# Reading a minibinder interface on a Bacteroides muris mobilization protein

The starting design is a 91-residue minibinder with three helices, set against a largely helical surface of a Bacteroides muris mobilization protein (possibly a single domain).

Target: MQADHSRQMAEIERKHRRKIADKETKHKEEISFLKTVIAKAAAWFPYFREMLRIENLCRLIGFDERQTATLVKGKPLEYAGELYSEEHGRKFTTEKAGFQVVKDPTDGTRLVLAIDRKPIAEWFKEQFEKLRQNIRRPIQLQRKSRGMKL

Starting binder: SPFRFLGLSASEAGILLALEADAALERFRRRARRAGRRGPTAAEREEIEEIIRFLRDVLEEIREELSERDRRIYRRALERWERLAEEWERA

Computed backbone of the complex, before any changes:
Amino acid sequence: MQADHSRQMAEIERKHRRKIADKETKHKEEISFLKTVIAKAAAWFPYFREMLRIENLCRLIGFDERQTATLVKGKPLEYAGELYSEEHGRKFTTEKAGFQVVKDPTDGTRLVLAIDRKPIAEWFKEQFEKLRQNIRRPIQLQRKSRGMKL
Amino acid sequence: SPFRFLGLSASEAGILLALEADAALERFRRRARRAGRRGPTAAEREEIEEIIRFLRDVLEEIREELSERDRRIYRRALERWERLAEEWERA
């Protein structure tokens, strides 16, 4: 009775481990196929290449999967919170702003992520410059933004 | 669908691929015309074969998730590529 129960439990555990291993192997194969499809689409199809680049940018900035999917489809997203700038190695905070992926006005073959109709790279540069000026100069010397909307 | 990570349904991905494939086909034709060639370079021939194989593989993967209309659109784009390859093999 006890010996038979121990053997049955060991067999159940062994079958469970095998099922987990098979599932992980299948998962790895699916990931490998997905990576191959993505790489080939990006290599041959400029719009997919730009979508992939934008998707990666959205993730690095800190958008979640749902927000990223919205932006990659070219749909507007309202967001307030932190944004990570890889170029400056730091986070910046935005108040409620409209985000959208649009064609680059200077190169119609490229996509750009815009924050309130400004390319986000330019917005990050402006935020970084403001930070540098606040550190190095008295607060009364801060440059006012004239007619610019955030 | 292998394009779910972009937030695309199989239909959205399939139609987008069909459009992008048509655009790429035109780029190959335009490149040949500008160079005065009647067919692909050796590198282009290999690339065209790879693209056709890729389009077939993706269709096989997603066809059950496509509507009949979207499957037909994708299939027609693939057929245009297959005809290009046949045309350029004879050249």
């Amino acid at each position: 009775m006890q010996a038979d129960h121990s053997r049955q439990m060991a067999e159940i555990e062994r079958k469970h481990r095998r099922k987990i291993a098979d599932k992980e192997t299948k998962h790895k194969e699916e990931i490998s196929f997905l990576k191959t499809v993505i790489a080939k689409a990006a290599a041959w199809f400029p719009y997919f290449r730009e979508m992939l680049r934008i998707e990666n940018l959205c993730r690095l900035i800190g958008f979640d999967e749902r927000q990223t999917a919205t932006l990659v489809k070219g749909k507007p997203l309202e967001y307030a919170g932190e944004l990570y700038s890889e170029e400056h190695g730091r986070k910046f905070t935005t108040e409620k702003a409209g985000f959208q992926v649009v064609k680059d006005p200077t190169d119609g073959t490229r996509l750009v992520l815009a924050i309130d109709r400004k390319p986000i790279a330019e917005w990050f540069k402006e935020q970084f410059e403001k930070l540098r000026q606040n550190i190095r100069r008295p607060i009364q010397l801060q440059r006012k933004s004239r007619g610019m909307k955030l | 669908s292998p394009f779910r990570f972009l937030g695309l349904s199989a239909s959205e991905a399939g139609i987008l691929l069909a459009l992008e494939a048509d655009a790429a086909l035109e780029r190959f034709r335009r490149r040949a015309r500008r160079a005065g060639r009647r067919g692909p370079t050796a590198a282009e021939r290999e690339e065209i074969e790879e693209i056709i194989r890729f389009l077939r593989d993706v269709l096989e993967e997603i066809r059950e998730e496509l509507s009949e209309r979207d499957r037909r659109i994708y299939r027609r784009a693939l057929e245009r590529w297959e005809r290009l390859a046949e045309e350029w093999e004879r050249a």

The binder's opening loop rests F3, F5 and L6 on a hydrophobic stretch running from target V37 to L52. Helix 1 covers target F45, Y47 and F48, and its E12 forms a salt bridge with target K73. Helix 2 lies along target F33, V37 and W44.

All structures and outcomes here are computed, and none has been tested by experiment. Each variant is built on and compared with the best design so far, the template. Changes always refer to the binder.

## Variant 1

What follows from I to V at position 15 and E to A at position 47?

Prediction: The variant ranks far worse, with no reliable pose. I15 in helix 1 has no steady target contact, while E47 in helix 2 lies against target W44. Alanine may leave that ring exposed, though the two changes cannot be separated.

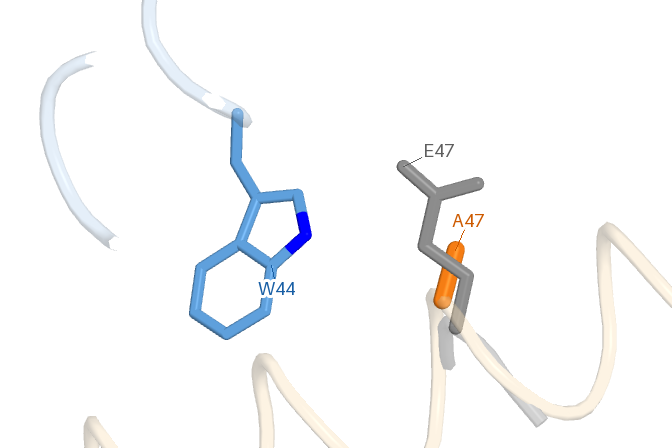
E to A at position 47 near target W44, overlaid on the template's pose, with old side chains gray, new ones orange and target residues blue. Dashes in these pictures mark polar contacts in a single prediction; the description keeps to bonds found in a majority of the models.

## Variant 2

How does the binder fare with L to F at position 17, D to F at 22, E to S at 61 and W to F at 88?

Prediction: Computed binding goes up, and this becomes the template. F17 keeps leucine's contacts with target F45 and F48 and adds A41, suggesting that a ring fills this hydrophobic patch better. S61 still meets target F33, and positions 22 and 88 make no steady contact. Elsewhere, A21 reaches target F45 and E20 gains a hydrogen bond to the target F48 backbone, while P2 and G7 lose contacts. No single change can take the credit.

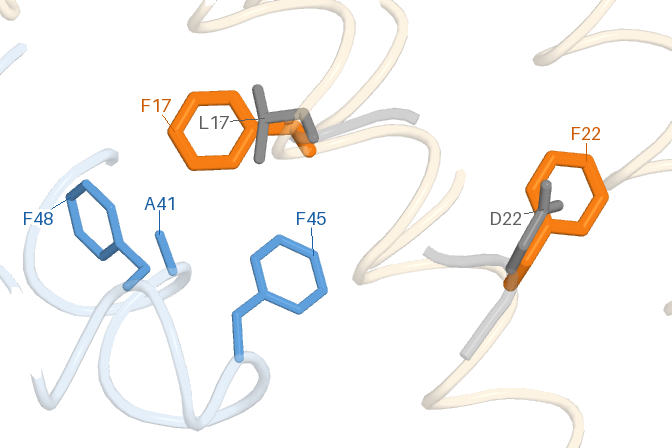
L to F at position 17 and D to F at 22, with target A41, F45 and F48.

## Variant 3

What about L to A at position 6 with E to F at position 47?

Prediction: The pair is expected to hurt badly, leaving no dependable pose. In the loop, L6 nestles among target F48, M51, L52, E55 and V72, a space alanine probably cannot fill. E47 only grazes target W44, and phenylalanine's own effect there is unknown.

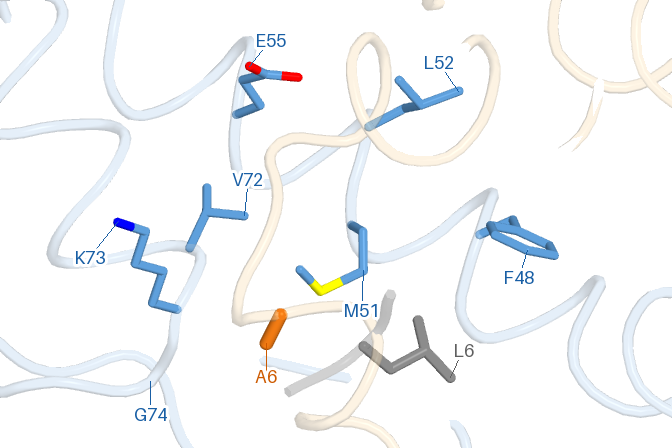
L to A at position 6, with target F48, M51, L52, E55 and V72.

## Variant 4

Where do E to R at position 47 and S to G at position 61 lead?

Prediction: This variant ranks better and is carried forward. R47 rests on target W44, which glutamate only brushed, plausibly because arginine's flat, charged end suits an aromatic face. G61 nearly loses target F33, but I62 picks it up and V58 meets target V37. A21 loses target F45, and R27 its hydrogen bond to the target W44 backbone. Either change could drive the gain.

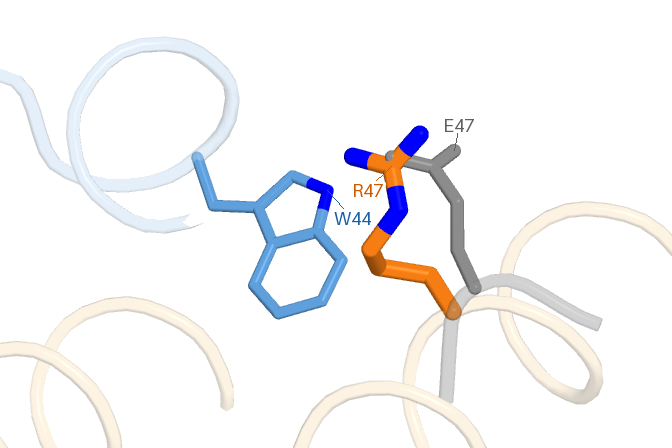
E to R at position 47, with target W44.

## Variant 5

What happens with F to V at position 3 and F to M at position 17?

Prediction: Computed binding falls sharply, and the pose becomes uncertain. F3 covers target L34 and V37, and F17 spans target V37, A41, F45 and F48. Both replacements are hydrophobic, so size or ring shape may matter too.

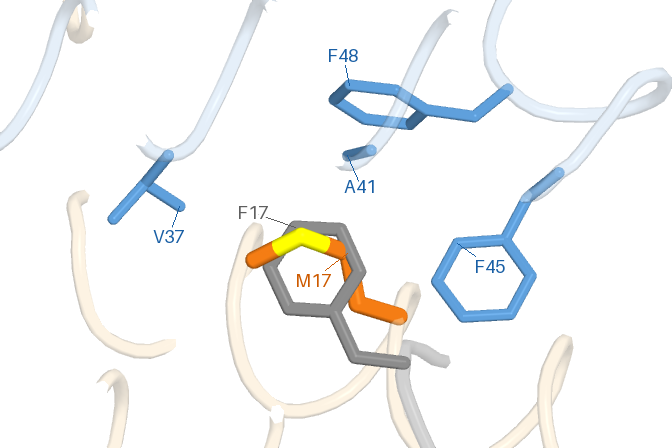
F to M at position 17, with target V37, A41, F45 and F48.

## Variant 6

How do F to Q at position 17 and E to T at position 20 compare with the template?

Prediction: They rank far worse, without a trustworthy pose. Glutamine brings a polar group to F17's hydrophobic patch. E20 lies against target F45 and Y47 and hydrogen-bonds to the backbone of target Y47 and F48, which threonine is probably too short to reach.

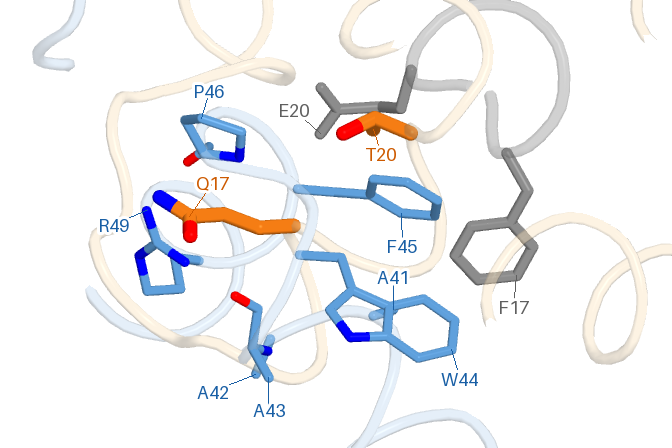
F to Q at position 17 and E to T at 20, overlaid on the template's pose near target A41, W44 and F45.

## Variant 7

What is the effect of R to E at position 27 and R to A at position 47?

Prediction: A large loss is expected, and no clear pose emerges. R27 touches target P46 and R47 covers target W44. Shortening both arginines may uncover this edge of the site, and the charge reversal could also contribute.

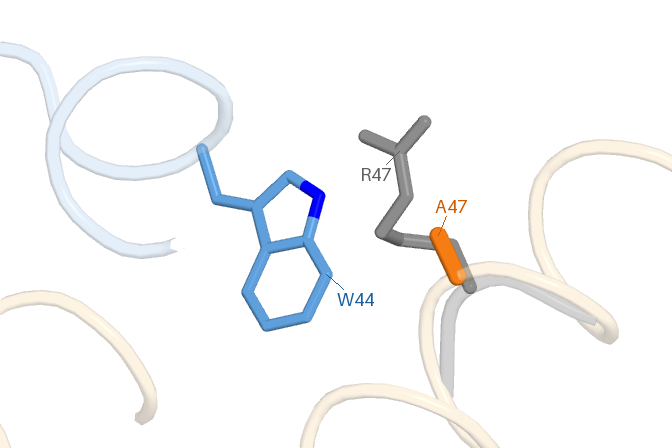
R to A at position 47, overlaid on the template's pose near target W44.

## Variant 8

What comes of R to F at position 4, I to E at 51, D to E at 57 and G to R at 61?

Prediction: The ranking drops steeply, with no settled pose. R4 only skims target A69, D57 target F33 and K40, and G61 target F33. I51 sits firmly against target W44, making a charge at this hydrophobic contact a plausible but unproven cause.

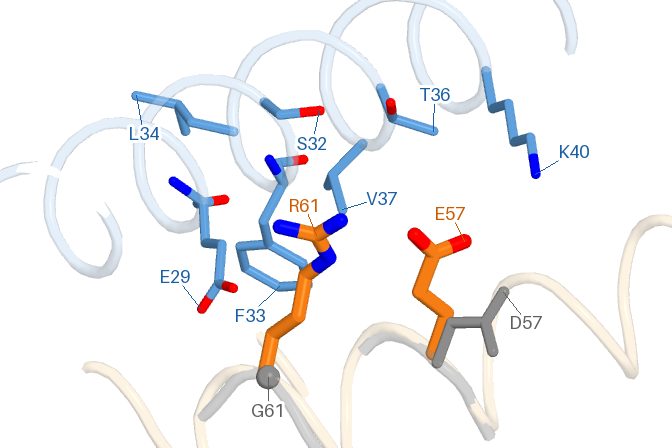
D to E at position 57 and G to R at 61, overlaid on the template's pose near target F33, V37 and K40.

## Variant 9

How does the loop respond to P to W at position 2 and F to N at position 5?

Prediction: Computed binding goes far down, and the binder cannot be placed reliably. P2 makes only glancing contact with target F33 and L34, whereas F5 lies on target I38, L52 and E55. Small, polar asparagine seems a poor substitute on that mostly greasy surface.

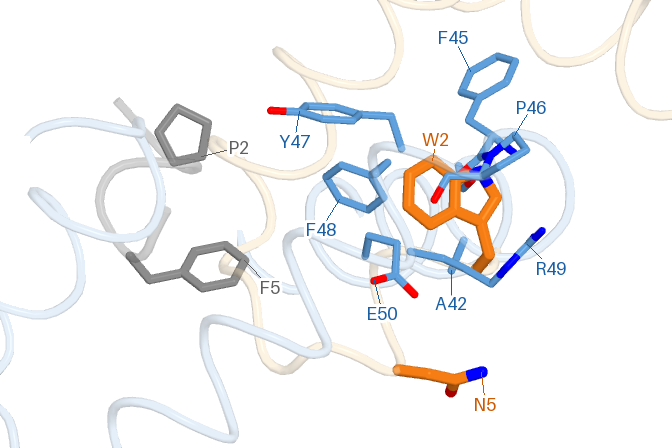
P to W at position 2 and F to N at 5, overlaid on the template's pose near target F45, Y47 and F48.

## Variant 10

What do E to Q at position 20 and E to K at position 50 do?

Prediction: They are expected to hurt greatly, and the pose is in doubt. Glutamine matches E20's length but lacks its charge, which may weaken the hydrogen bonds to the target Y47 and F48 backbone. Lysine reverses the charge where E50 meets target W44, so either could be responsible.

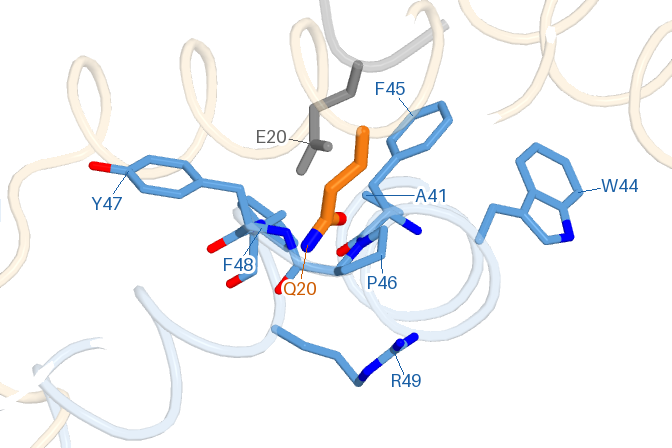
E to Q at position 20, overlaid on the template's pose near target F45, Y47 and F48.

## Variant 11

Where does the design stand after F to R at position 5 and L to D at position 6?

Prediction: It ranks far below the template and lacks a convincing pose. F5 and L6 together cover target I38, F48, M51, L52 and V72. Burying charges against these nonpolar residues is likely to be costly.

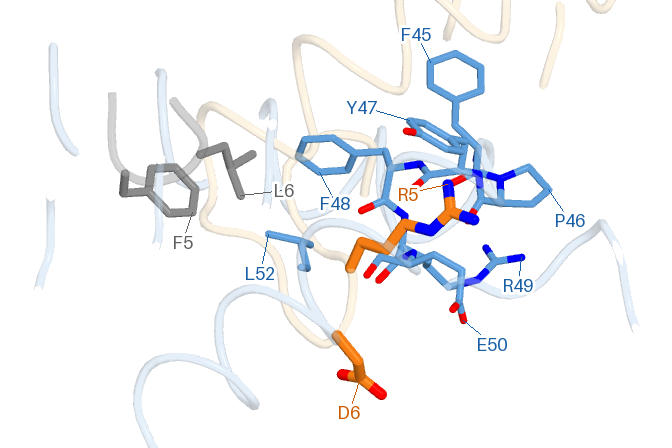
F to R at position 5 and L to D at 6, overlaid on the template's pose near target F48 and L52.

## Variant 12

What results from R to H at position 4 and L to Y at position 16?

Prediction: Computed binding drops heavily, with no firm pose. R4 hardly reaches target A69, while L16 leans on target Y47. Tyrosine may crowd that spot, but the contacts do not establish why.

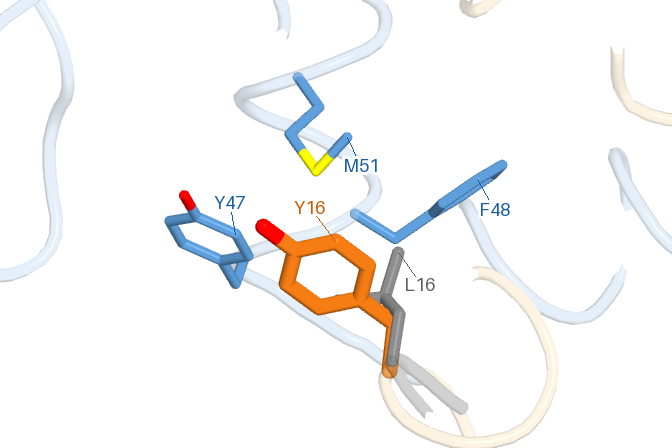
L to Y at position 16, with target Y47, F48 and M51.

## Variant 13

What about R to F at position 4, F to L at 5, L to A at 6 and G to R at 61?

Prediction: The variant ranks much worse, though it keeps a pose. L5 retains target I38 but loses L52 and E55. A6 gives up leucine's packing, making only a backbone hydrogen bond to target E55, which F4 grazes. R61 settles on target F33, L16 gains target F48 and A21 target F45, while V58 loses target V37. The gains apparently cannot offset the thinner loop packing.

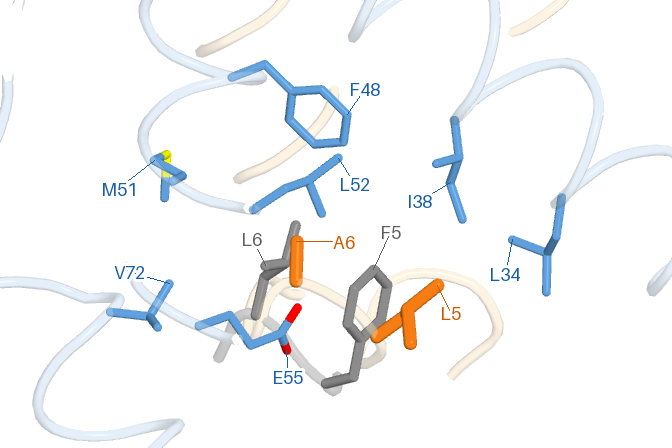
F to L at position 5 and L to A at 6, with target I38, M51, L52 and E55.

## Variant 14

How do S to A at position 11 and W to N at position 81 turn out?

Prediction: They are expected to help, and the variant becomes the template. Neither position, in helices 1 and 3 respectively, steadily touches the target before or after. A21 regains target F45. Alanine may stabilize its helix, but direct contacts do not explain the gain.

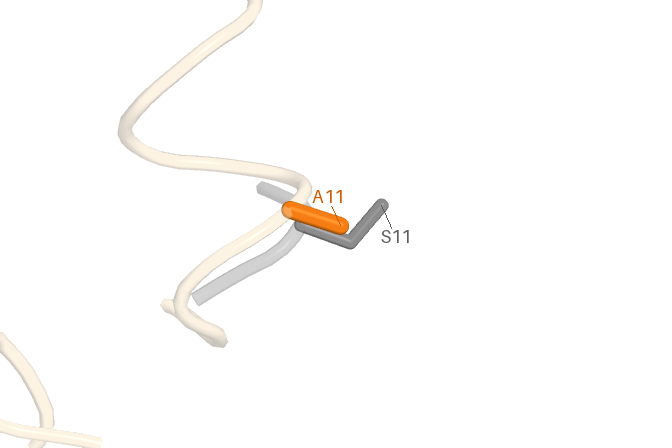
S to A at position 11, with no target residue close enough to show.

## Variant 15

What follows from L to F at position 8 and E to M at position 50?

Prediction: Computed binding goes down sharply. F8 keeps target M51 and adds K73, and M50 stays on target W44. F3 gains target F33 and G7 hydrogen-bonds to target K73, but F5 trades target L52 and E55 for L34. The larger ring may displace the loop, although methionine's role is unresolved.

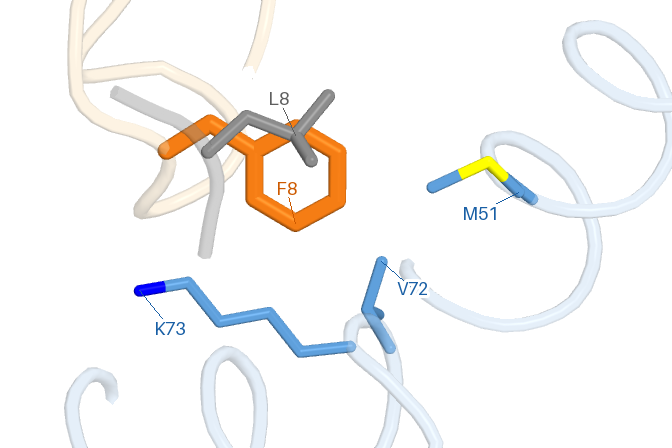
L to F at position 8, with target M51, V72 and K73.

## Variant 16

What happens with A to R at position 21 and E to S at position 50?

Prediction: The pair ranks far worse and yields no credible pose. A21 fits against target F45, where arginine may lack room, and serine may fall short of E50's contact with target W44.

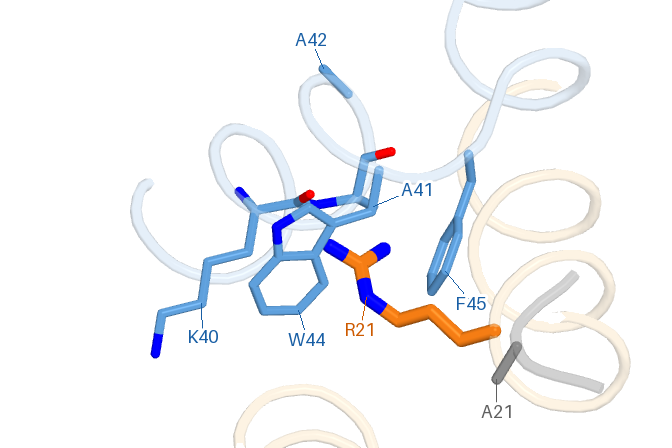
A to R at position 21, overlaid on the template's pose near target A41, W44 and F45.

## What the target wants

The best design is variant 14, which ranks far better than the start and has a confidently predicted interface. It carries A11, F17, F22, R47, G61, N81 and F88.

Final binder: SPFRFLGLSAAEAGILFALEAFAALERFRRRARRAGRRGPTAAERERIEEIIRFLRDVLEGIREELSERDRRIYRRALERNERLAEEFERA

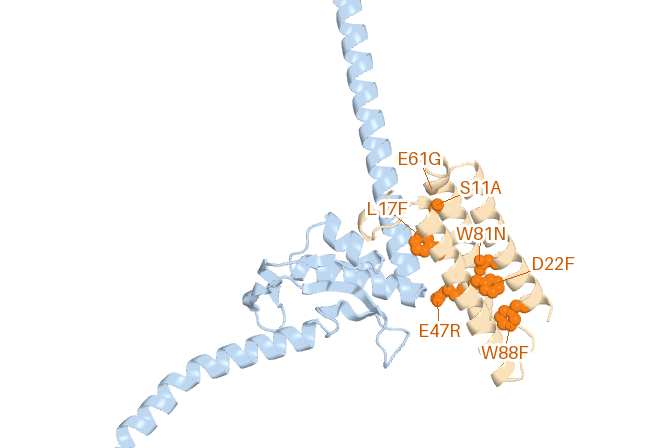
The final complex, with the target pale blue, the binder pale orange and side chains that differ from the start as orange spheres.

Since changes always come in groups, individual preferences are inferences. The predictions favor a hydrophobic loop, with F3 on target L34 and V37, F5 on target I38 and L52, and L6 and L8 around target M51. In helix 1 they favor aromatic F17 against target F45 and F48, medium-sized L16, small A21 and acidic E20 reaching the target backbone, while E12 pairs with target K73. In helix 2, R47, E50, I51 and F54 surround target W44, and hydrophobic V58 and I62 cover target V37 and F33.

The predictions argue against smaller or polar residues at binder positions 3, 5, 6 and 17, extra bulk at 8, 16 and 21, alanine at 47, a charge at 51, and replacing E20 or E50.